Nanobody edits against a DUF218 domain-containing protein

The target is a DUF218 domain-containing protein from the fungal family Ceratobasidiaceae, possibly one domain of it: MDHLIMVPGHAIWKGGDPSEYEKDSEWVLDVAQAGRGNPKAFYAHIAKGAELALADKNSLLVFSGGQTRKPTHLTEAQSYLSLALASKLLPTTSSDTFLRATTEDFALDSYQNLIFSIARFKERTGRYPNRITVVGFGVKKQRFEKLHARAIRWPVKSFSYVGVDVVDQVDLEVAEDGEHKNGFIPYMHDLYGCHDFLAAKRRSRNSAARFHPYYTSAPELVGLLDWCPPSRHLLFSGPLPWSRRA
The binder is a nanobody, and its starting sequence is: QVQLVESGGGLVQAGGSLRLACIASGRRVSWYDRAWFRQAPGKEREFVAAISSVDGSTYYGESVKGRFTISRDNAKNTVYLQMNRLKPEDTAVYFCAADRVIALFWELQEEYDFWGQGTQVTVSS

A model of the two together, with the target as the first chain:
Amino acid sequence: MDHLIMVPGHAIWKGGDPSEYEKDSEWVLDVAQAGRGNPKAFYAHIAKGAELALADKNSLLVFSGGQTRKPTHLTEAQSYLSLALASKLLPTTSSDTFLRATTEDFALDSYQNLIFSIARFKERTGRYPNRITVVGFGVKKQRFEKLHARAIRWPVKSFSYVGVDVVDQVDLEVAEDGEHKNGFIPYMHDLYGCHDFLAAKRRSRNSAARFHPYYTSAPELVGLLDWCPPSRHLLFSGPLPWSRRA
Amino acid sequence: QVQLVESGGGLVQAGGSLRLACIASGRRVSWYDRAWFRQAPGKEREFVAAISSVDGSTYYGESVKGRFTISRDNAKNTVYLQMNRLKPEDTAVYFCAADRVIALFWELQEEYDFWGQGTQVTVSS
């Protein structure tokens, strides 16, 4: 396997009737997500990720997102995989598991969705990926391509972002402005999400105090995982498995 | 999508001045950093100057530092390159480029998604 397909989670499916996936009541949502048709987009991301994984036998599908909601013990990633299986978007074996799909259950933001999914790929395959495809909201494409992938020095030619949006989302300008203000600009000033505003958001999403294993399972990434520079524009320059330049 | 149109190129004597303009059109063009690159015949494309969309910080290639000035007029969505004390070595096609890039990647042409068609600058001796 050499291709990471990553679907970041945005909420937690409660595990009810999969045919009711469009209903807000079937999800643990933030207040800002309610009444906006977001569950249709979550399902569309899951379905696109499954489609891409079935089309590439060298891929590993990783749903990524931790236990980010207080009222549930579930992670975003586990809930996404559960919905994919319940909706029959992935084939099952006699062991009831599609072997080229898994969860990354510790990420607390979009930067961690990327770096932790790379570590999770290493845990499952014994190697780092050569190519990454991320599936999510179209408005987040530049956050991933221009900020997150660059923060880890991932090669441009081997990183793709597939934007999947639903047809009845009516406030695209509002979504664009919100992404600019609350996503792109904060990460432009804090590439690794480890200062002030972004650090506080990350901490608030981990009330269950879950700590990731990647220092142990992906030791080549320890320098990157610990990187939080005082200069918010200073890239990690140490060795990485996908980049030999310092 | 962003579209970029350069203007202001031409023939000038060594020691003279030219001012290039790059007009941007499209959605949210004020969110994009702008840069100038140049390519002389038979040579690789070379970074000239860049200006940040966020704080207006400016960056210059070593060969033009002190002679060229990049500036931005947000009301017109236009970025200018004022080129003074021109040398024959400055002869090239000058390209405007745009991207949502942060300051750390100004010099890397592969980081820029949008490019103009270029404008010729010729400096006679």

Everything here, structures and outcomes alike, is computed by a model judging the interface, and nothing has been measured. Residues are numbered sequentially along each chain as shown.

What does the binder meet on this target? Mostly helices. One stretch is acidic, with Glu173, Glu176 and Asp177. Another is basic, with Lys146 and Arg150. Between and around them lie greasy residues such as Phe184, Met188, Leu191 and Leu235. In the starting model, binder Arg27 and Arg28 in CDR1 pair with the acidic stretch, and Trp31 rests on it and on target His180. In CDR3, binder Asp99, Glu111 and Asp113 face the basic stretch, while Ile102, Leu104 and Phe105 cover greasy ground. Each trial applies its edits to the best design so far, called the reference.

Trial 1. Is arginine 100 to lysine, in CDR3, an upgrade over the reference for predicted binding?
Result: No, it's a predicted sideways move, and the reference stays. Arg100 hydrogen-bonds to target Gln142 and His180 and lies against Phe184. Lys100 keeps only the Phe184 contact, and binder Asp113 loses its salt bridge with Lys146. Perhaps a long, positively charged side chain is enough here, even with fewer contacts.

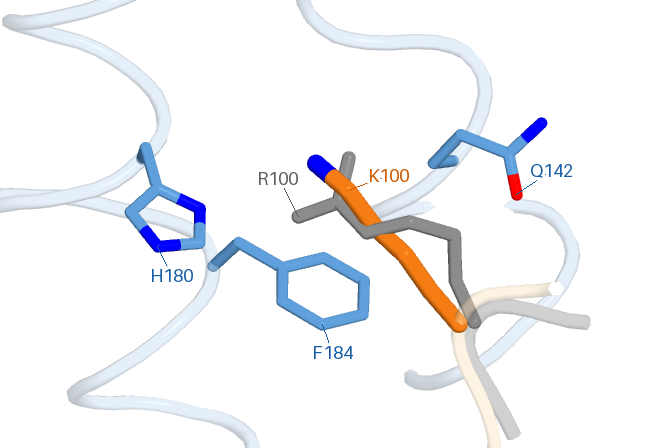
Arginine 100 to lysine, with the old side chain in gray, the new one in orange, and target Gln142, His180 and Phe184 in blue. Here and below, any dashes link polar atoms that lie close in one sampled model; a bond that most other predictions lack is treated as absent in the text.

Trial 2. Could tryptophan 31 to tyrosine, in CDR1, give the binder a tighter hold on the target?
Result: No, a much looser hold is predicted, and the reference stays. Trp31 covers target Glu176, Asp177 and His180. With tyrosine the model finds no pose it can trust, so there are no new contacts to read. A likely reason is size: tyrosine is aromatic too, but offers less surface.

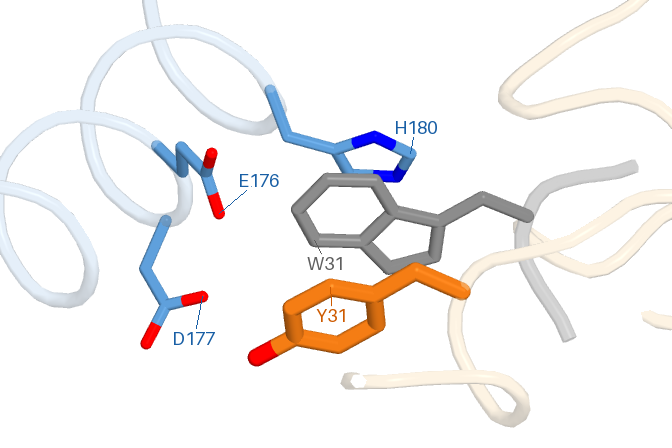
Tryptophan 31 to tyrosine, beside target Glu176, Asp177 and His180.

Trial 3. Is predicted binding to the target preserved in the variant with tyrosine 32 to serine and glutamate 111 to asparagine?
Result: No, it's greatly reduced in the prediction, and the reference stays. Tyr32, in CDR1, hydrogen-bonds to target Gln142. Glu111, in CDR3, forms a salt bridge with Arg150 and a hydrogen bond from its own backbone to Lys146. The variant has no dependable modelled pose. Asparagine carries no charge to pair with Arg150, which may matter, but the two edits came together and the blame can't be divided.

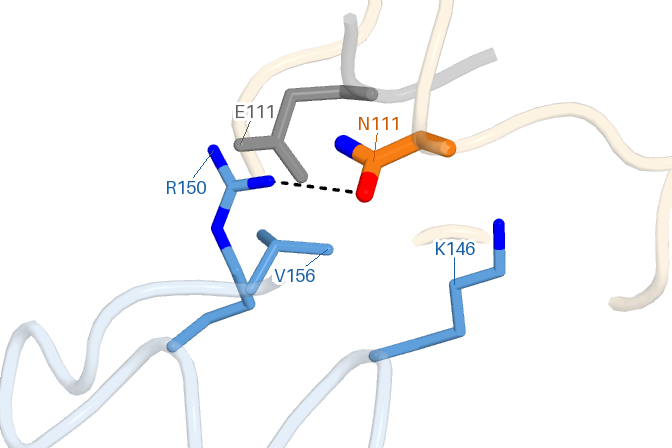
Glutamate 111 to asparagine, beside target Lys146, Arg150 and Val156.

Trial 4. What would you expect if tryptophan 31 to histidine were applied to the binder and then tested against the target?
Result: Expect much weaker binding, on this prediction; the reference stays. Trp31's contacts with target Glu176, Asp177 and His180 have no reliable replacement, because the model can't place the variant with assurance. Histidine is a smaller, more polar ring, and probably covers this surface less well.

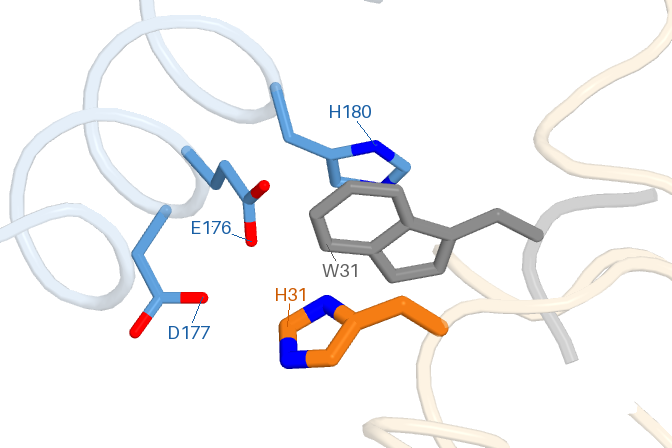
Tryptophan 31 to histidine, beside target Glu176, Asp177 and His180.

Trial 5. Thinking about phenylalanine 105 to tryptophan, in CDR3, for the binder. Worth it?
Result: Not for binding; no real change is predicted, and the reference stays. Phe105 sits against target Arg150 and Leu235, and Trp105 touches the same two. Both side chains are large and aromatic, which probably explains why one stands in for the other.

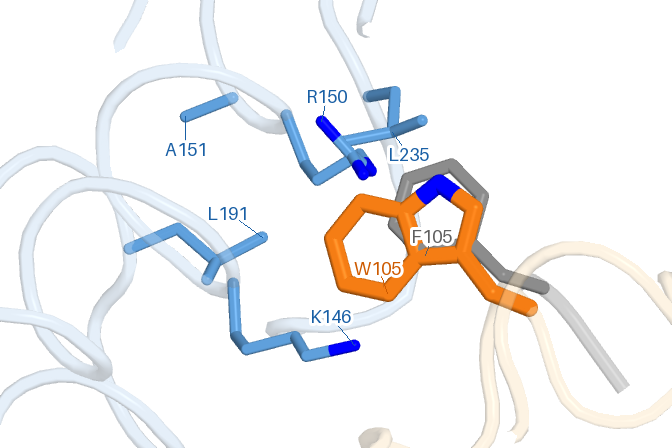
Phenylalanine 105 to tryptophan, beside target Lys146, Arg150, Ala151, Leu191 and Leu235.

Trial 6. Is glutamate 111 to lysine an upgrade over the reference for predicted binding?
Result: No, it's a predicted sideways move, and the reference stays. That is surprising on charge alone. Glu111 pairs with target Arg150, whereas Lys111 puts a second positive charge near it. Binder Val54 also loses Met188, and Phe105 loses Arg150. The contacts look worse yet the ranking holds, so they don't explain this result.

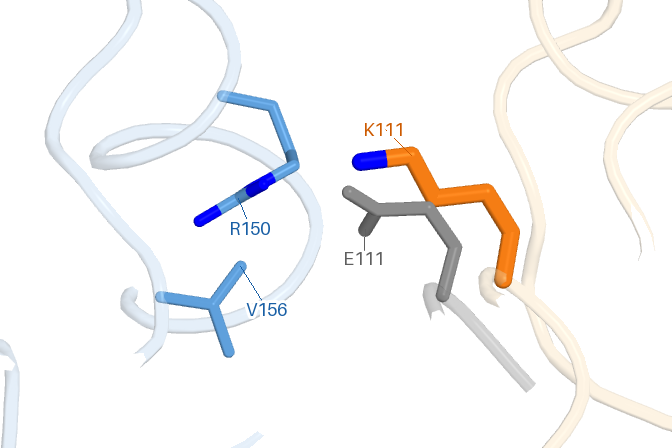
Glutamate 111 to lysine, beside target Arg150 and Val156.

Trial 7. Could tryptophan 31 to serine together with isoleucine 102 to alanine give the binder a tighter hold on the target?
Result: No, a much looser hold is predicted, and the reference stays. Trp31 covers target Glu176, Asp177 and His180, while Ile102, in CDR3, touches Met188 and Leu191. The variant's pose is too uncertain to read. Both edits shrink a side chain, so lost surface is a fair suspicion. Position 31 has already proved sensitive by itself; what Ile102 adds remains unknown.

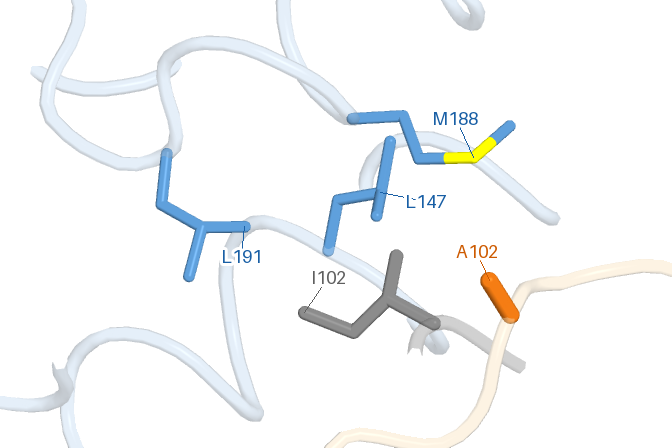
Isoleucine 102 to alanine, laid onto the earlier design's pose, beside target Leu147, Met188 and Leu191.

Trial 8. Is predicted binding to the target preserved in the variant with valine 29 to leucine, in CDR1, and leucine 108 to aspartate, in CDR3?
Result: Preserved and improved, by a plain margin in the prediction, so this variant becomes the reference. Yet neither position holds a steady target contact before or after, and Val54 even loses its contact with Met188. The contacts don't explain the gain, and the two edits can't be credited separately.

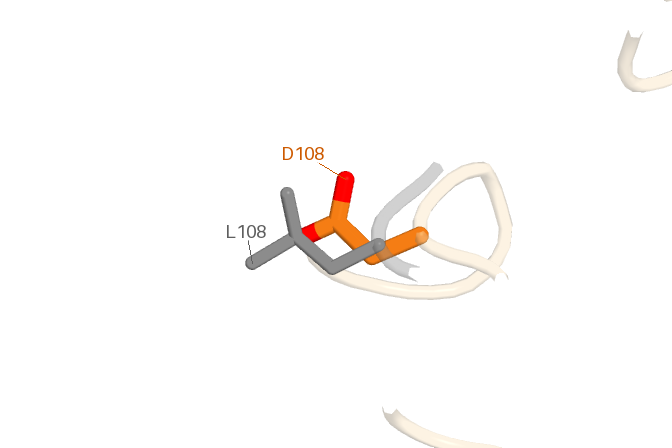
Leucine 108 to aspartate, with no target residue close enough to be drawn.

Trial 9. What would you expect if valine 54 to histidine, in CDR2, were applied to the binder and then tested against the target?
Result: Expect roughly unchanged binding, on this prediction; the reference stays. Val54 only grazes target Ile185 and His189, while His54 rests on Met188. Elsewhere binder Val101 gains Met188, but Arg100 loses its hydrogen bond to Gln142 and Ile102 loses Leu147. Gains and losses may simply offset each other.

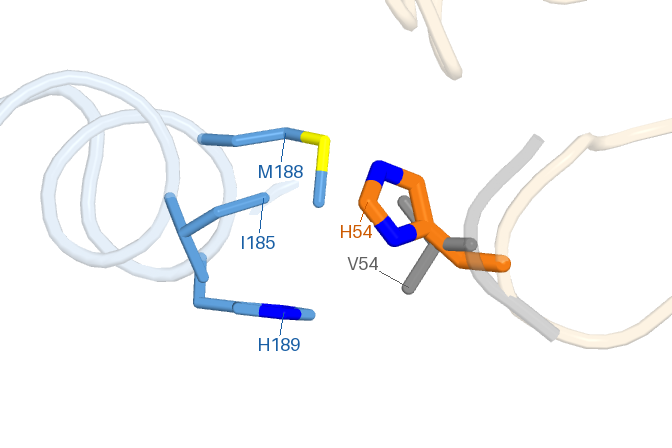
Valine 54 to histidine, beside target Ile185, Met188 and His189.

Trial 10. Thinking about tryptophan 31 to asparagine for the binder. Worth it?
Result: Probably not; binding is predicted to fall sharply, and the reference stays. In this reference Trp31 covers target Glu176 and His180. Asparagine leaves the model without a convincing pose. It is small and polar, with no aromatic ring, so it probably can't supply the surface that tryptophan does.

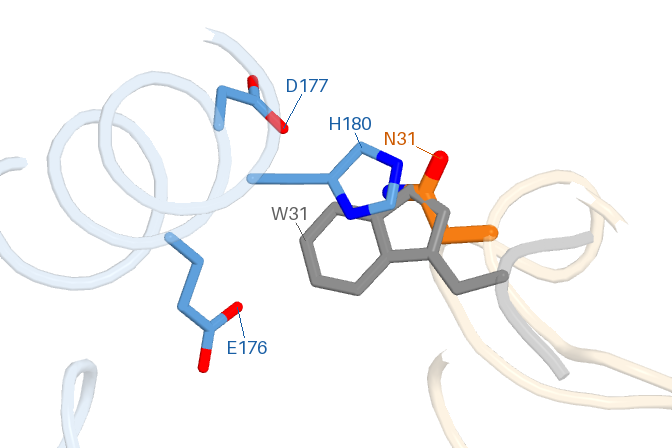
Tryptophan 31 to asparagine, beside target Glu176, Asp177 and His180.

Trial 11. Is arginine 100 to alanine an upgrade over the reference for predicted binding?
Result: No, it's a large predicted downgrade, and the reference stays. Arg100's hydrogen bonds to target Gln142 and His180 disappear, leaving Ala100 with only Phe184. The pose shifts, and new contacts from Val54 and Val101 don't rescue the ranking. Lysine was tolerated here in the earlier reference, so the likely difference is that alanine is short and uncharged.

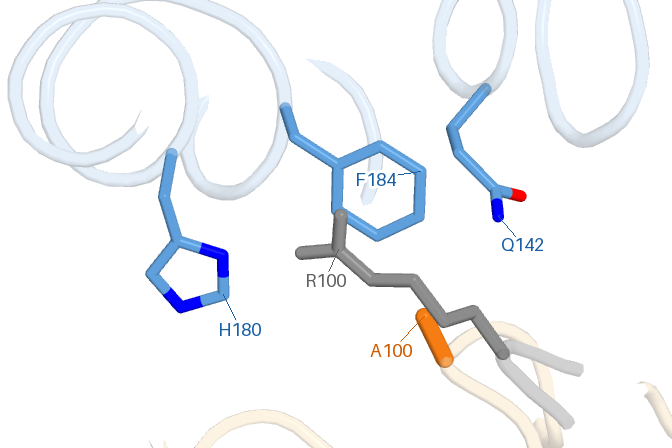
Arginine 100 to alanine, beside target Gln142, His180 and Phe184.

Trial 12. Could tyrosine 112 to isoleucine, in CDR3, give the binder a tighter hold on the target?
Result: Yes, a much tighter hold is predicted, and this variant becomes the reference. Position 112 has no steady target contact with either side chain, so any benefit is presumably indirect. The pose shifts: Arg28 now lies against target Glu176, and Val54 against Met188 and His189. There are losses too, including Glu111's salt bridge with Arg150. The contacts alone don't account for so large a gain.

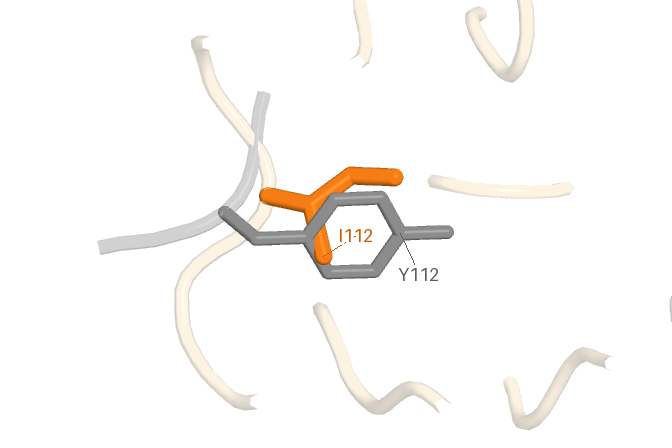
Tyrosine 112 to isoleucine, with no target residue close enough to be drawn.

Trial 13. Is predicted binding to the target preserved in the variant with tryptophan 31 to arginine and aspartate 108 to leucine?
Result: No, it's greatly reduced in the prediction, and the reference stays. Arg31 does find partners: a salt bridge with target Asp177, a hydrogen bond to the backbone of Glu176, and contact with His180. Asp108, which in this reference forms a salt bridge with Arg150, becomes a leucine that only touches it. Losing that charge pair and the tryptophan's aromatic surface may both hurt, but the trial doesn't separate them.

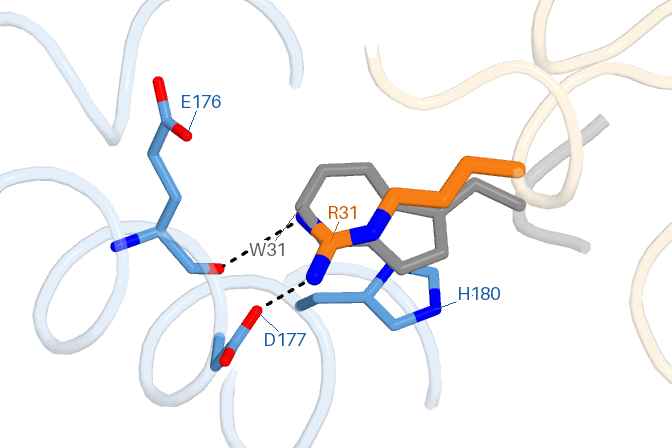
Tryptophan 31 to arginine, beside target Glu176, Asp177 and His180.

Trial 14. What would you expect if arginine 28 to tryptophan and tryptophan 31 to isoleucine, both in CDR1, were applied to the binder and then tested against the target?
Result: Expect much weaker binding, on this prediction; the reference stays. Arg28 forms salt bridges with target Glu176 and Asp177 and hydrogen-bonds to the backbone of Glu173. Trp28 instead hydrogen-bonds to Asp177 and His180 and touches Ile185. Ile31 reaches His180, Ile185 and Met188, but leaves Glu176 and Asp177. The pose shifts. Giving up a positive charge beside acidic residues is a plausible cost, though the edits can't be told apart.

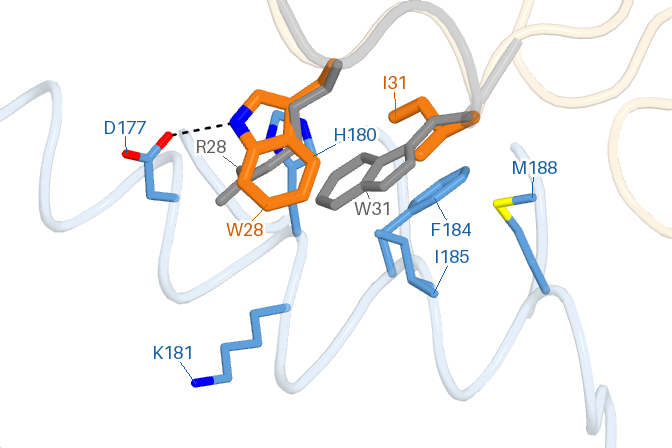
Arginine 28 to tryptophan and tryptophan 31 to isoleucine, the old binder laid onto the new pose, beside target Asp177, His180, Lys181, Phe184, Ile185 and Met188.

So which design ends up best? It is the one from trial 12, carrying valine 29 to leucine, leucine 108 to aspartate and tyrosine 112 to isoleucine, and it is predicted to bind far better than the start: QVQLVESGGGLVQAGGSLRLACIASGRRLSWYDRAWFRQAPGKEREFVAAISSVDGSTYYGESVKGRFTISRDNAKNTVYLQMNRLKPEDTAVYFCAADRVIALFWEDQEEIDFWGQGTQVTVSS

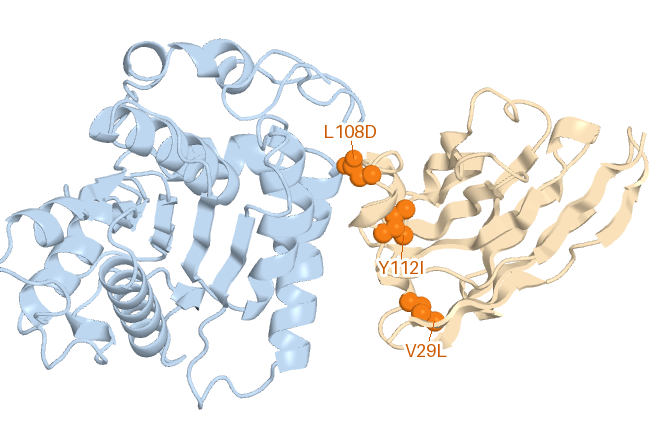
The whole final complex, target in pale blue and binder in pale orange, with the side chains that differ from the start as orange spheres.

What, then, does this target want from a binder? The predictions favor tryptophan at position 31, over target Glu176, Asp177 and His180. Tyrosine, histidine and asparagine each fail there alone, and serine, arginine and isoleucine fail in company. Beside it, arginines at 27 and 28 suit the acidic stretch, though position 28 was changed only alongside 31.

At position 100, they favor a long, positive side chain: lysine roughly matches arginine, while alanine is to be avoided. Position 105 accepts a large aromatic, phenylalanine or tryptophan. Position 54 tolerates valine or histidine near Met188.

Facing Lys146 and Arg150, acidic side chains at 99, 108 and 113 make sense by charge, but 99 and 113 were never varied, and 108 changed only in company. Position 111 is less clear, since lysine alone was tolerated there. Leucine 104 covers greasy ground in the final model, also untested. Finally, isoleucine at 112 is a reminder that a residue without steady target contact can still shift the prediction strongly.